# A nanobody on the helical face of a TPR repeat-containing protein

The binder covered a helical surface of a TPR repeat-containing protein from environmental samples, where hydrophobic and aromatic side chains lay among lysines and an arginine. The starting design, a 121-residue nanobody (VHH), met this surface mainly through its CDR1 and CDR3 loops.

Target sequence, possibly one domain of the protein: MDVDAKEESPSATPPPLDDQMWPWPQGESYDDLIVKRKLRQVMESVKGGDLDGAARDLDKLGPHLGDRKEILFHVGVVLKKLGREEALRRMLETARRLHPEDQHVATALTSLGM

Starting nanobody: DVQLQESGGGSVQAGGSLTLSCTASGLDPDFFGMGWYRQAPGKERELIATISDDGTPNYKDSVQGRFIITRDNTGDNTKSTVTLQMNRLKPEDTAVYYCNTYDAFGNPITWGQGTRVTVSS

Backbone model:
Amino acid sequence: MDVDAKEESPSATPPPLDDQMWPWPQGESYDDLIVKRKLRQVMESVKGGDLDGAARDLDKLGPHLGDRKEILFHVGVVLKKLGREEALRRMLETARRLHPEDQHVATALTSLGM
Amino acid sequence: DVQLQESGGGSVQAGGSLTLSCTASGLDPDFFGMGWYRQAPGKERELIATISDDGTPNYKDSVQGRFIITRDNTGDNTKSTVTLQMNRLKPEDTAVYYCNTYDAFGNPITWGQGTRVTVSS
């Protein structure tokens, strides 16, 4: 047995303080039309009752949202529909801290109960 | 909140036409619907027309064929304007008309302040 490896306790270290608001680590941002089409598809899956499919598709889209504060509320509603209340809370708290004067952030906070 | 600016309204004789307008800002308009309710004196507020985020209109039977709801989203992804063209108005159409927004799942987000429409015989 390899004695050195392996007791990494995963540090319970919280993720670094965020420099972006989304629940997903961000990679390359998609074009607007692609983001909107994919988010609409997620919403249609929720409406049709395919919550597992919606969750998978959201998790594939999430790393590619970029700096799109104007969809913060809409992503938040999807998170709530998927029962991801902790992710929703953290996203909104981070958005408020990072973008305290942004109109879209203010709207999301008010409308989703923060 | 979503910011709603309503305009239009006023007084018109029966048979006339009016156009109401409502501009929503604060959310990406590709993901919310908009609608019009009205409340006549002494009556409950009633939904009369909606237009979904994909542009699909729906009408209550009492206004079908006379009212036309249309929607124009600006290209900057920050505003949506809904227009309610009201034709062949009747005294029964006298009410305060309220614009609202609703999320992709049908839940209301916010309401306008209302605009008064009076149709005289």

Residues are numbered sequentially along each chain, not by an antibody scheme. Every structure and outcome here was computed, and none was measured in an assay. Each variant was built on the best design so far, called the current lead, and compared with it. All substitutions were in the binder.

## CDR3 and CDR1 on the hydrophobic face

The first variant was D30E/D103S. In CDR1, D30 formed a salt bridge with target K36 and a backbone hydrogen bond to R40, while D103 in CDR3 lay against target F73. Predicted affinity fell far below that of the starting design. The variant could not be placed reliably on the target, so the effects of lengthening one acid and removing the other could not be separated.

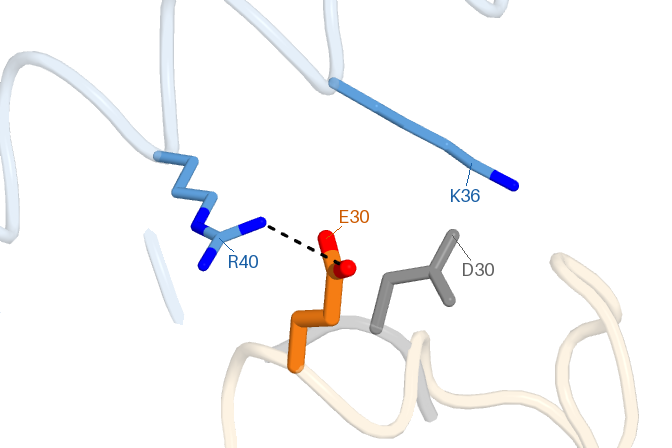
D30E beside target K36 and R40, with the old side chain in gray, the new one in orange and target residues in blue. Dashes in these pictures mark polar contacts in a single prediction; only those that persist from model to model count as bonds in the text.

F105L changed the CDR3 ring that rested against target M43, V46, K47, V77 and K81. The mutant was expected to bind far less avidly than the current lead, and no dependable complex emerged. Leucine is hydrophobic too, but it probably lacked the broad, flat surface needed to cover this patch.

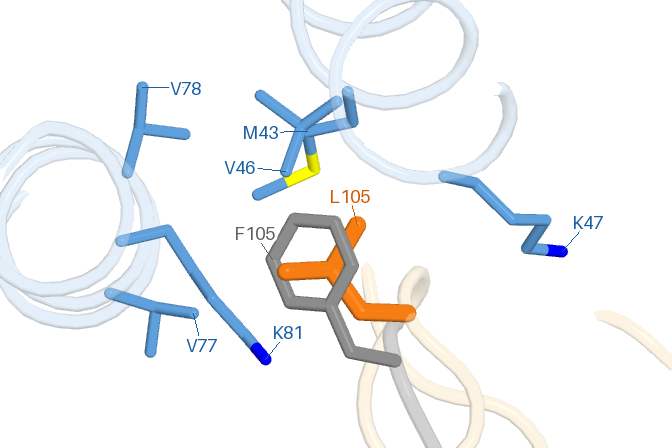
F105L among target M43, V46, K47, V77, V78 and K81.

D103N exchanged the acid beside target F73 for its amide. The computed binding call was a large loss, with no well-defined placement. Since the shape hardly changed, the carboxylate itself may have mattered, perhaps in supporting the loop. Its contact with F73 did not explain such sensitivity.

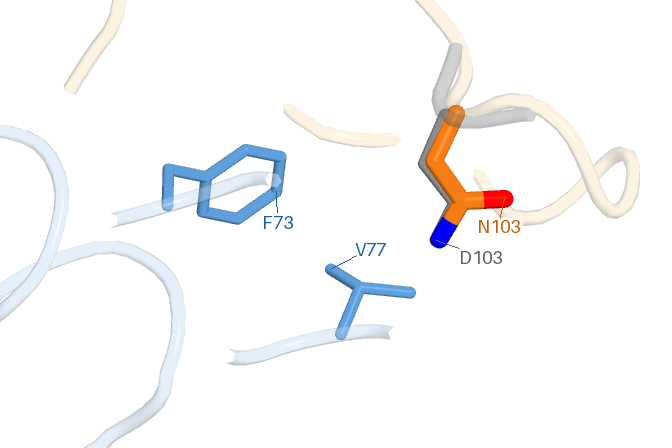
D103N near target F73 and V77.

L27R/F105M altered both loops. L27 in CDR1 touched target F73, H74 and T107, and F105 covered the patch around target M43 and V77. Together, the substitutions were predicted to impair binding severely, and the model settled on no reliable arrangement. Either a charge in a nonpolar contact or the loss of the ring could have been responsible.

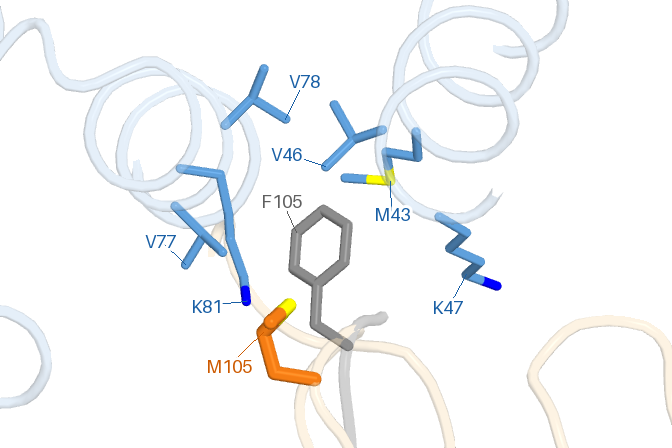
F105M among target M43, V46, K47, V77, V78 and K81, with the variant laid onto the earlier design's pose.

## Around target H74 and the basic rim

In F32Y/N107D, the original CDR1 phenylalanine leaned on target H74, whereas the CDR3 asparagine had no steady partner on the target. The pair made for a far better predicted binder, and it became the current lead. Y32 kept the H74 contact, D107 formed a salt bridge with target K81, and framework V2 now touched target T107. The new charge pair was a plausible reason, although neither substitution was tested alone.

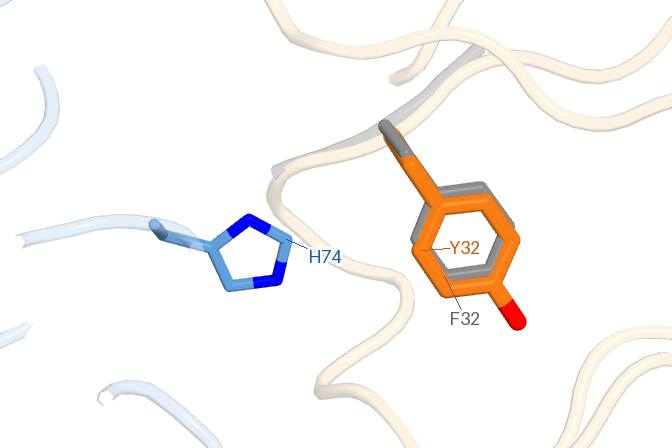
F32Y next to target H74.

Y32F/F105H removed the hydroxyl from the ring beside target H74 and replaced F105, whose contacts in this lead also included target V78. The modelled effect on binding was strongly negative, and the complex could not be predicted with confidence. A smaller, more polar ring probably suited the hydrophobic patch poorly, though the reversion at position 32 may have contributed.

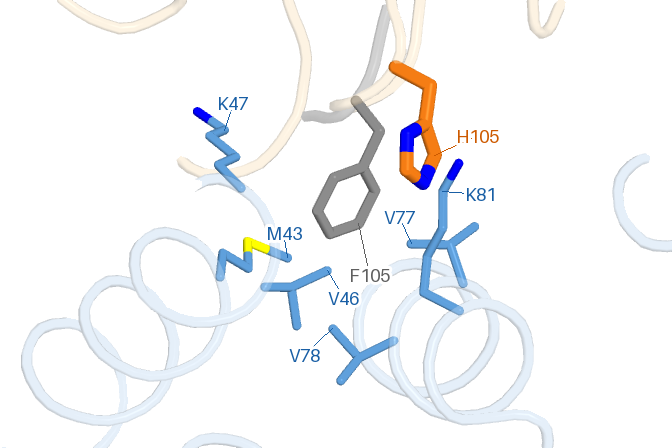
F105H among target M43, V46, K47, V77, V78 and K81, with the variant laid onto the earlier design's pose.

A104V/D107K changed two CDR3 residues. A104 touched target M43 and made a backbone hydrogen bond to K47, and D107 paired with target K81. Predicted affinity was diminished relative to the current lead. V104 still met M43 but lost the hydrogen bond, and F105 lost contact with target V78. K107 gave up the salt bridge and sat near target K80, so repulsion on this basic rim was one likely cost.

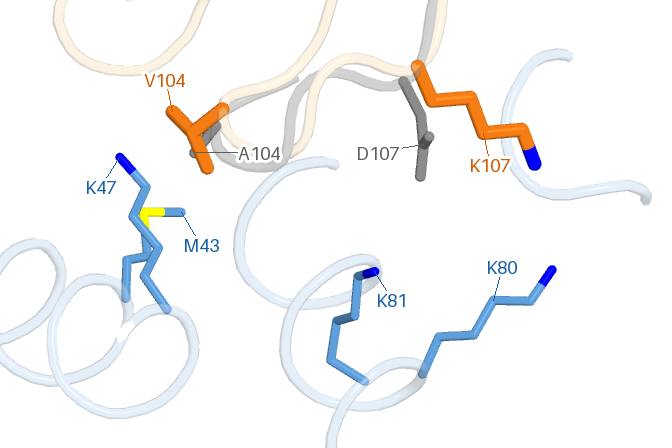
A104V/D107K with target M43, K47, K80 and K81.

Y32D/D53L replaced the ring against target H74 and the CDR2 acid that paired with target R40. The mutant was expected to bind much less avidly than the current lead. It adopted a different pose, in which D32 formed a salt bridge with target K47 and L53 met target F73. These contacts apparently did not compensate for the original arrangement.

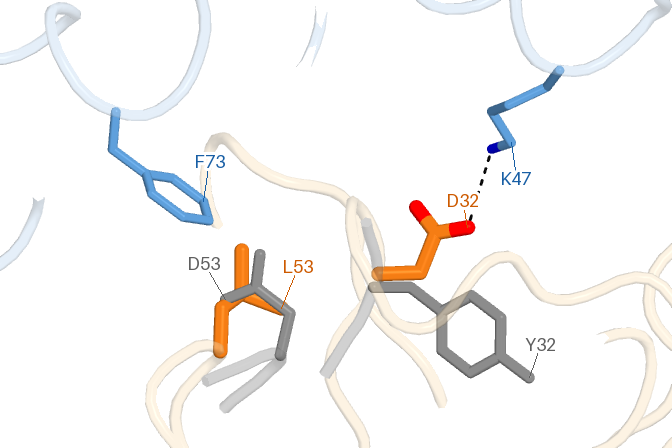
Y32D/D53L with target K47 and F73, with the old binder laid onto the new pose.

## CDR1 between target K36 and F73

L27I/D28E made two conservative changes. L27 touched target F73, H74 and T107. D28 formed a salt bridge with target K36, made backbone hydrogen bonds to E70 and H74, and lay against I71 and the like-charged E70. The computed binding call was a gain, and the variant became the current lead. Both new residues kept these contacts, and E28 also rested against K36, although binder F31 lost touch with target I71. The extra methylene may have let the acid fit more closely along the lysine.

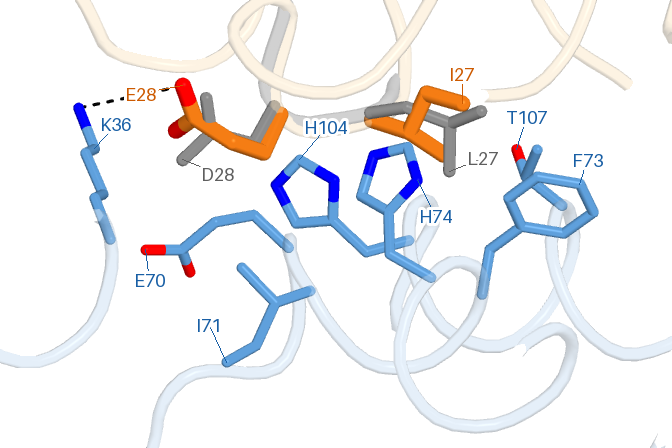
L27I/D28E with target K36, E70, I71, F73, H74, H104 and T107.

I27L/Y32H restored leucine against target F73, H74 and T107 and replaced the tyrosine beside H74. In the model, these substitutions impaired binding. L27 kept the same partners, but H32 only grazed H74. Binder S25 gained a hydrogen bond to target Q103, while F105 lost target V78. The smaller ring was a plausible cause, but the reversion at position 27 could not be excluded.

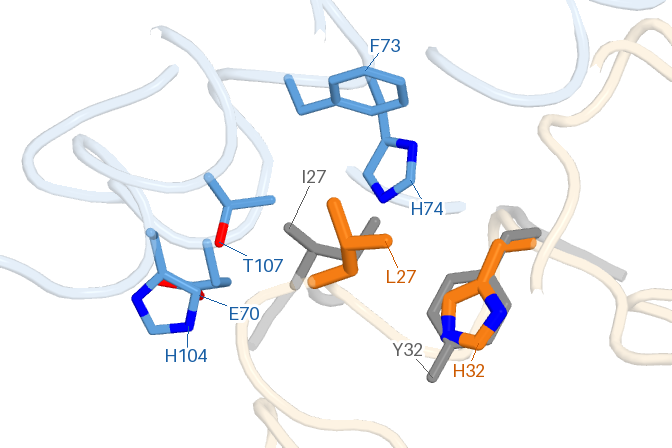
I27L/Y32H with target E70, F73, H74, H104 and T107.

E28D shortened only the acid that lay along target K36 and paired with it. This made for a worse predicted binder than the current lead. D28 retained the salt bridge and backbone hydrogen bonds but lost the close packing with K36, and framework T78 lost contact with target H104. The comparison isolated a benefit of glutamate, probably arising from its longer reach.

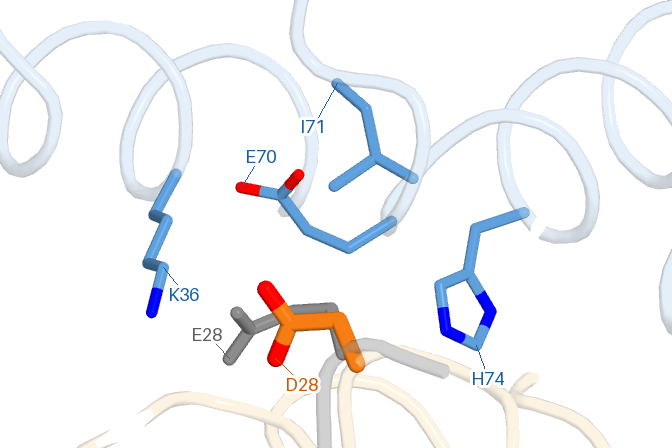
E28D beside target K36, E70, I71 and H74.

E28N replaced the same partner of target K36 with a shorter, neutral side chain. The computed effect on binding was strongly negative. The backbone hydrogen bonds survived, but the salt bridge did not. Binder Y32 and T78 lost target H74 and H104, respectively, although G26 gained a backbone hydrogen bond to target T107. Asparagine cost more than the similarly sized aspartate, suggesting that attraction to K36 outweighed any repulsion from target E70.

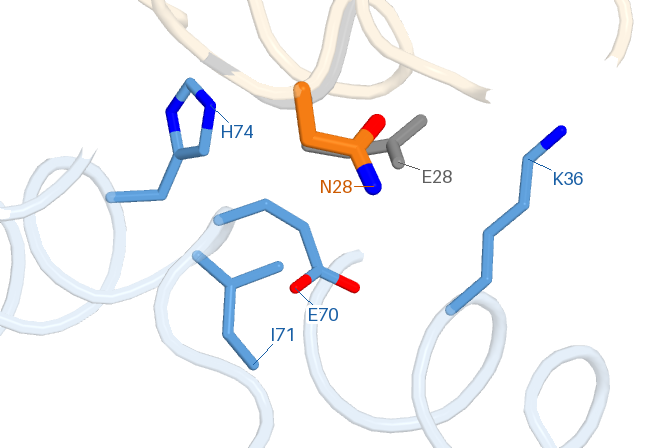
E28N beside target K36, E70, I71 and H74.

Y32P/I109M changed the CDR1 ring on target H74 and the CDR3 isoleucine on target F73. Predicted affinity dropped far below that of the current lead, and no trustworthy pose was found. Proline removes the aromatic surface and constrains the backbone, so it may have distorted CDR1, but the methionine's share was unknown.

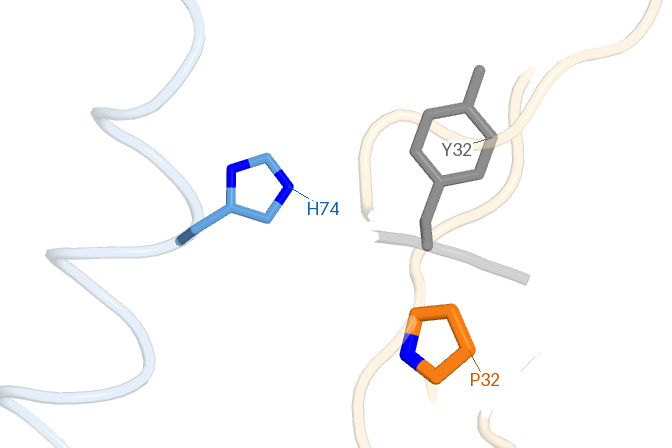
Y32P next to target H74.

## The edges of the binding site

G26F added a side chain to a CDR1 position that had contributed a backbone hydrogen bond to target H104. The mutant was expected to bind more avidly, and it became the current lead. The hydrogen bond was no longer seen, but F26 lay against target Q103, H104 and T107. The ring probably buried surface that glycine could not cover, outweighing both that loss and the loss of the contact between F105 and target V78.

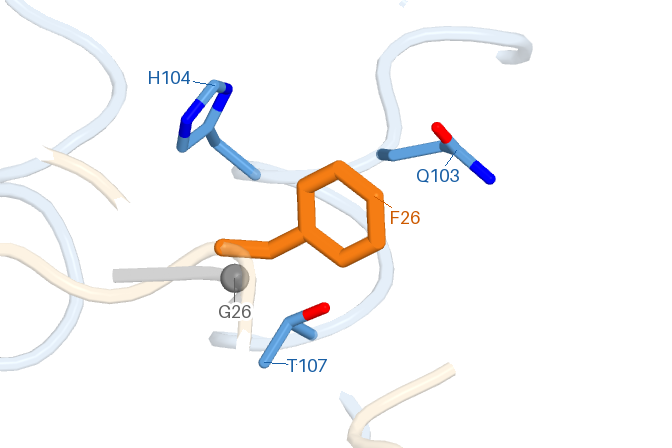
G26F with target Q103, H104 and T107.

D53E/A104D lengthened the acid paired with target R40 and put a charge in place of the alanine that touched target M43 and hydrogen-bonded to K47. The computed binding call was a large loss. E53 kept the salt bridge and D104 still met M43, but the K47 hydrogen bond disappeared, as did the contacts of binder Y32 with target H74 and binder D103 with target F73. A carboxylate beside methionine may have been unfavorable, or the longer acid may have shifted the binder.

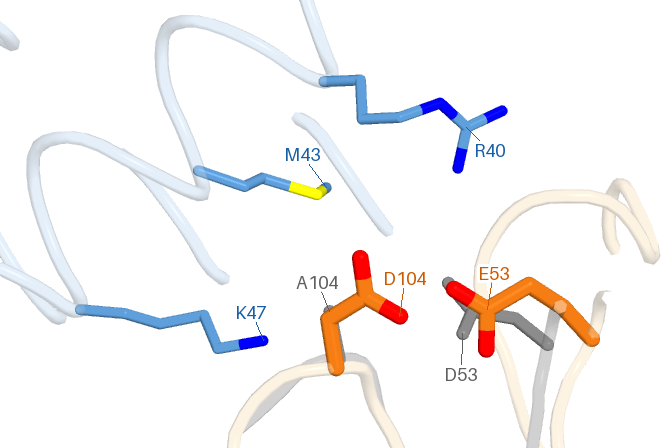
D53E/A104D with target R40, M43 and K47.

E28D/D107T changed the acids paired with target K36 and K81. When introduced into the current lead, the substitutions were predicted to impair binding. D28 kept its salt bridge without the close packing against K36, and framework N77 gained a hydrogen bond to that lysine. T107 in the binder found no steady partner. Losing the K81 salt bridge may have hurt, but E28D alone had already been unfavorable.

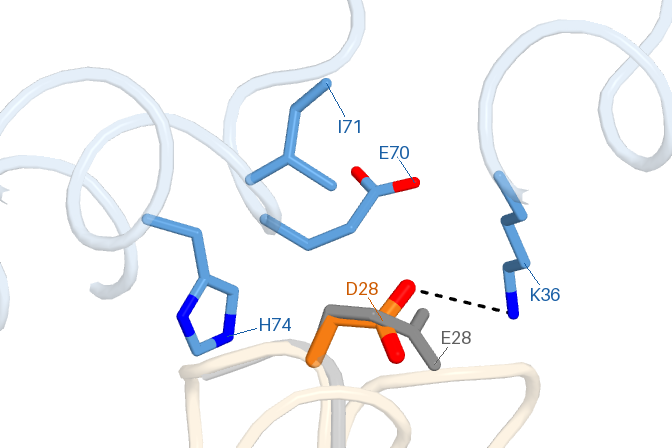
E28D beside target K36, E70, I71 and H74.

## The interface as a whole

The best design carried G26F/L27I/D28E/F32Y/N107D. Its interface was modelled with confidence, and it was predicted to bind far better than the starting nanobody.

Final sequence: DVQLQESGGGSVQAGGSLTLSCTASFIEPDFYGMGWYRQAPGKERELIATISDDGTPNYKDSVQGRFIITRDNTGDNTKSTVTLQMNRLKPEDTAVYYCNTYDAFGDPITWGQGTRVTVSS

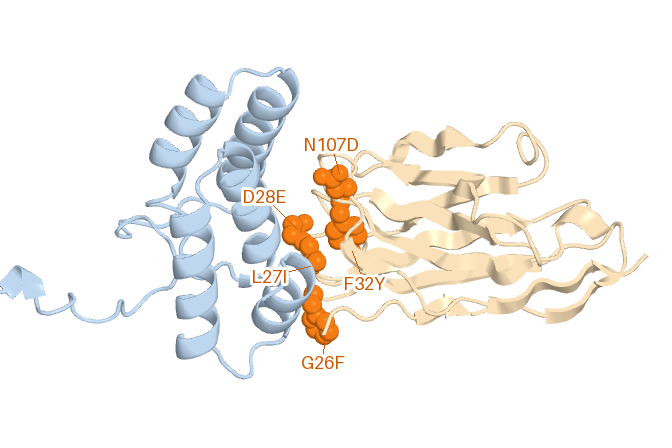
The whole final complex, with the target in pale blue, the binder in pale orange and side chains that differ from the start as orange spheres.

The predictions favored a hydrophobic and aromatic center. Binder F105 covered the patch around target M43, V46 and V77, and every variant replacing it fared far worse. F31, which was never varied, lay against target L39, R40, M43 and H74. Binder I27, Y32 and I109 covered target F73 and H74 between them, and a phenylalanine at position 26 extended the interface over target Q103, H104 and T107.

Around this center, the predictions favored acids facing the target's basic residues: E28 and D30 at K36, D53 at R40 and D107 at K81. The evidence was clearest at position 28, where glutamate outperformed aspartate and asparagine fared worst. Aspartate was also preferred to asparagine at binder position 103.

The substitutions to avoid, by these predictions, were those that removed the ring at binder position 105, neutralized position 28 or 103, or shortened E28. Variants with a positive charge at position 27 or 107, a residue larger than alanine at 104, or a smaller side chain at 32 were also disfavored, although each carried a second substitution that could have shared the blame.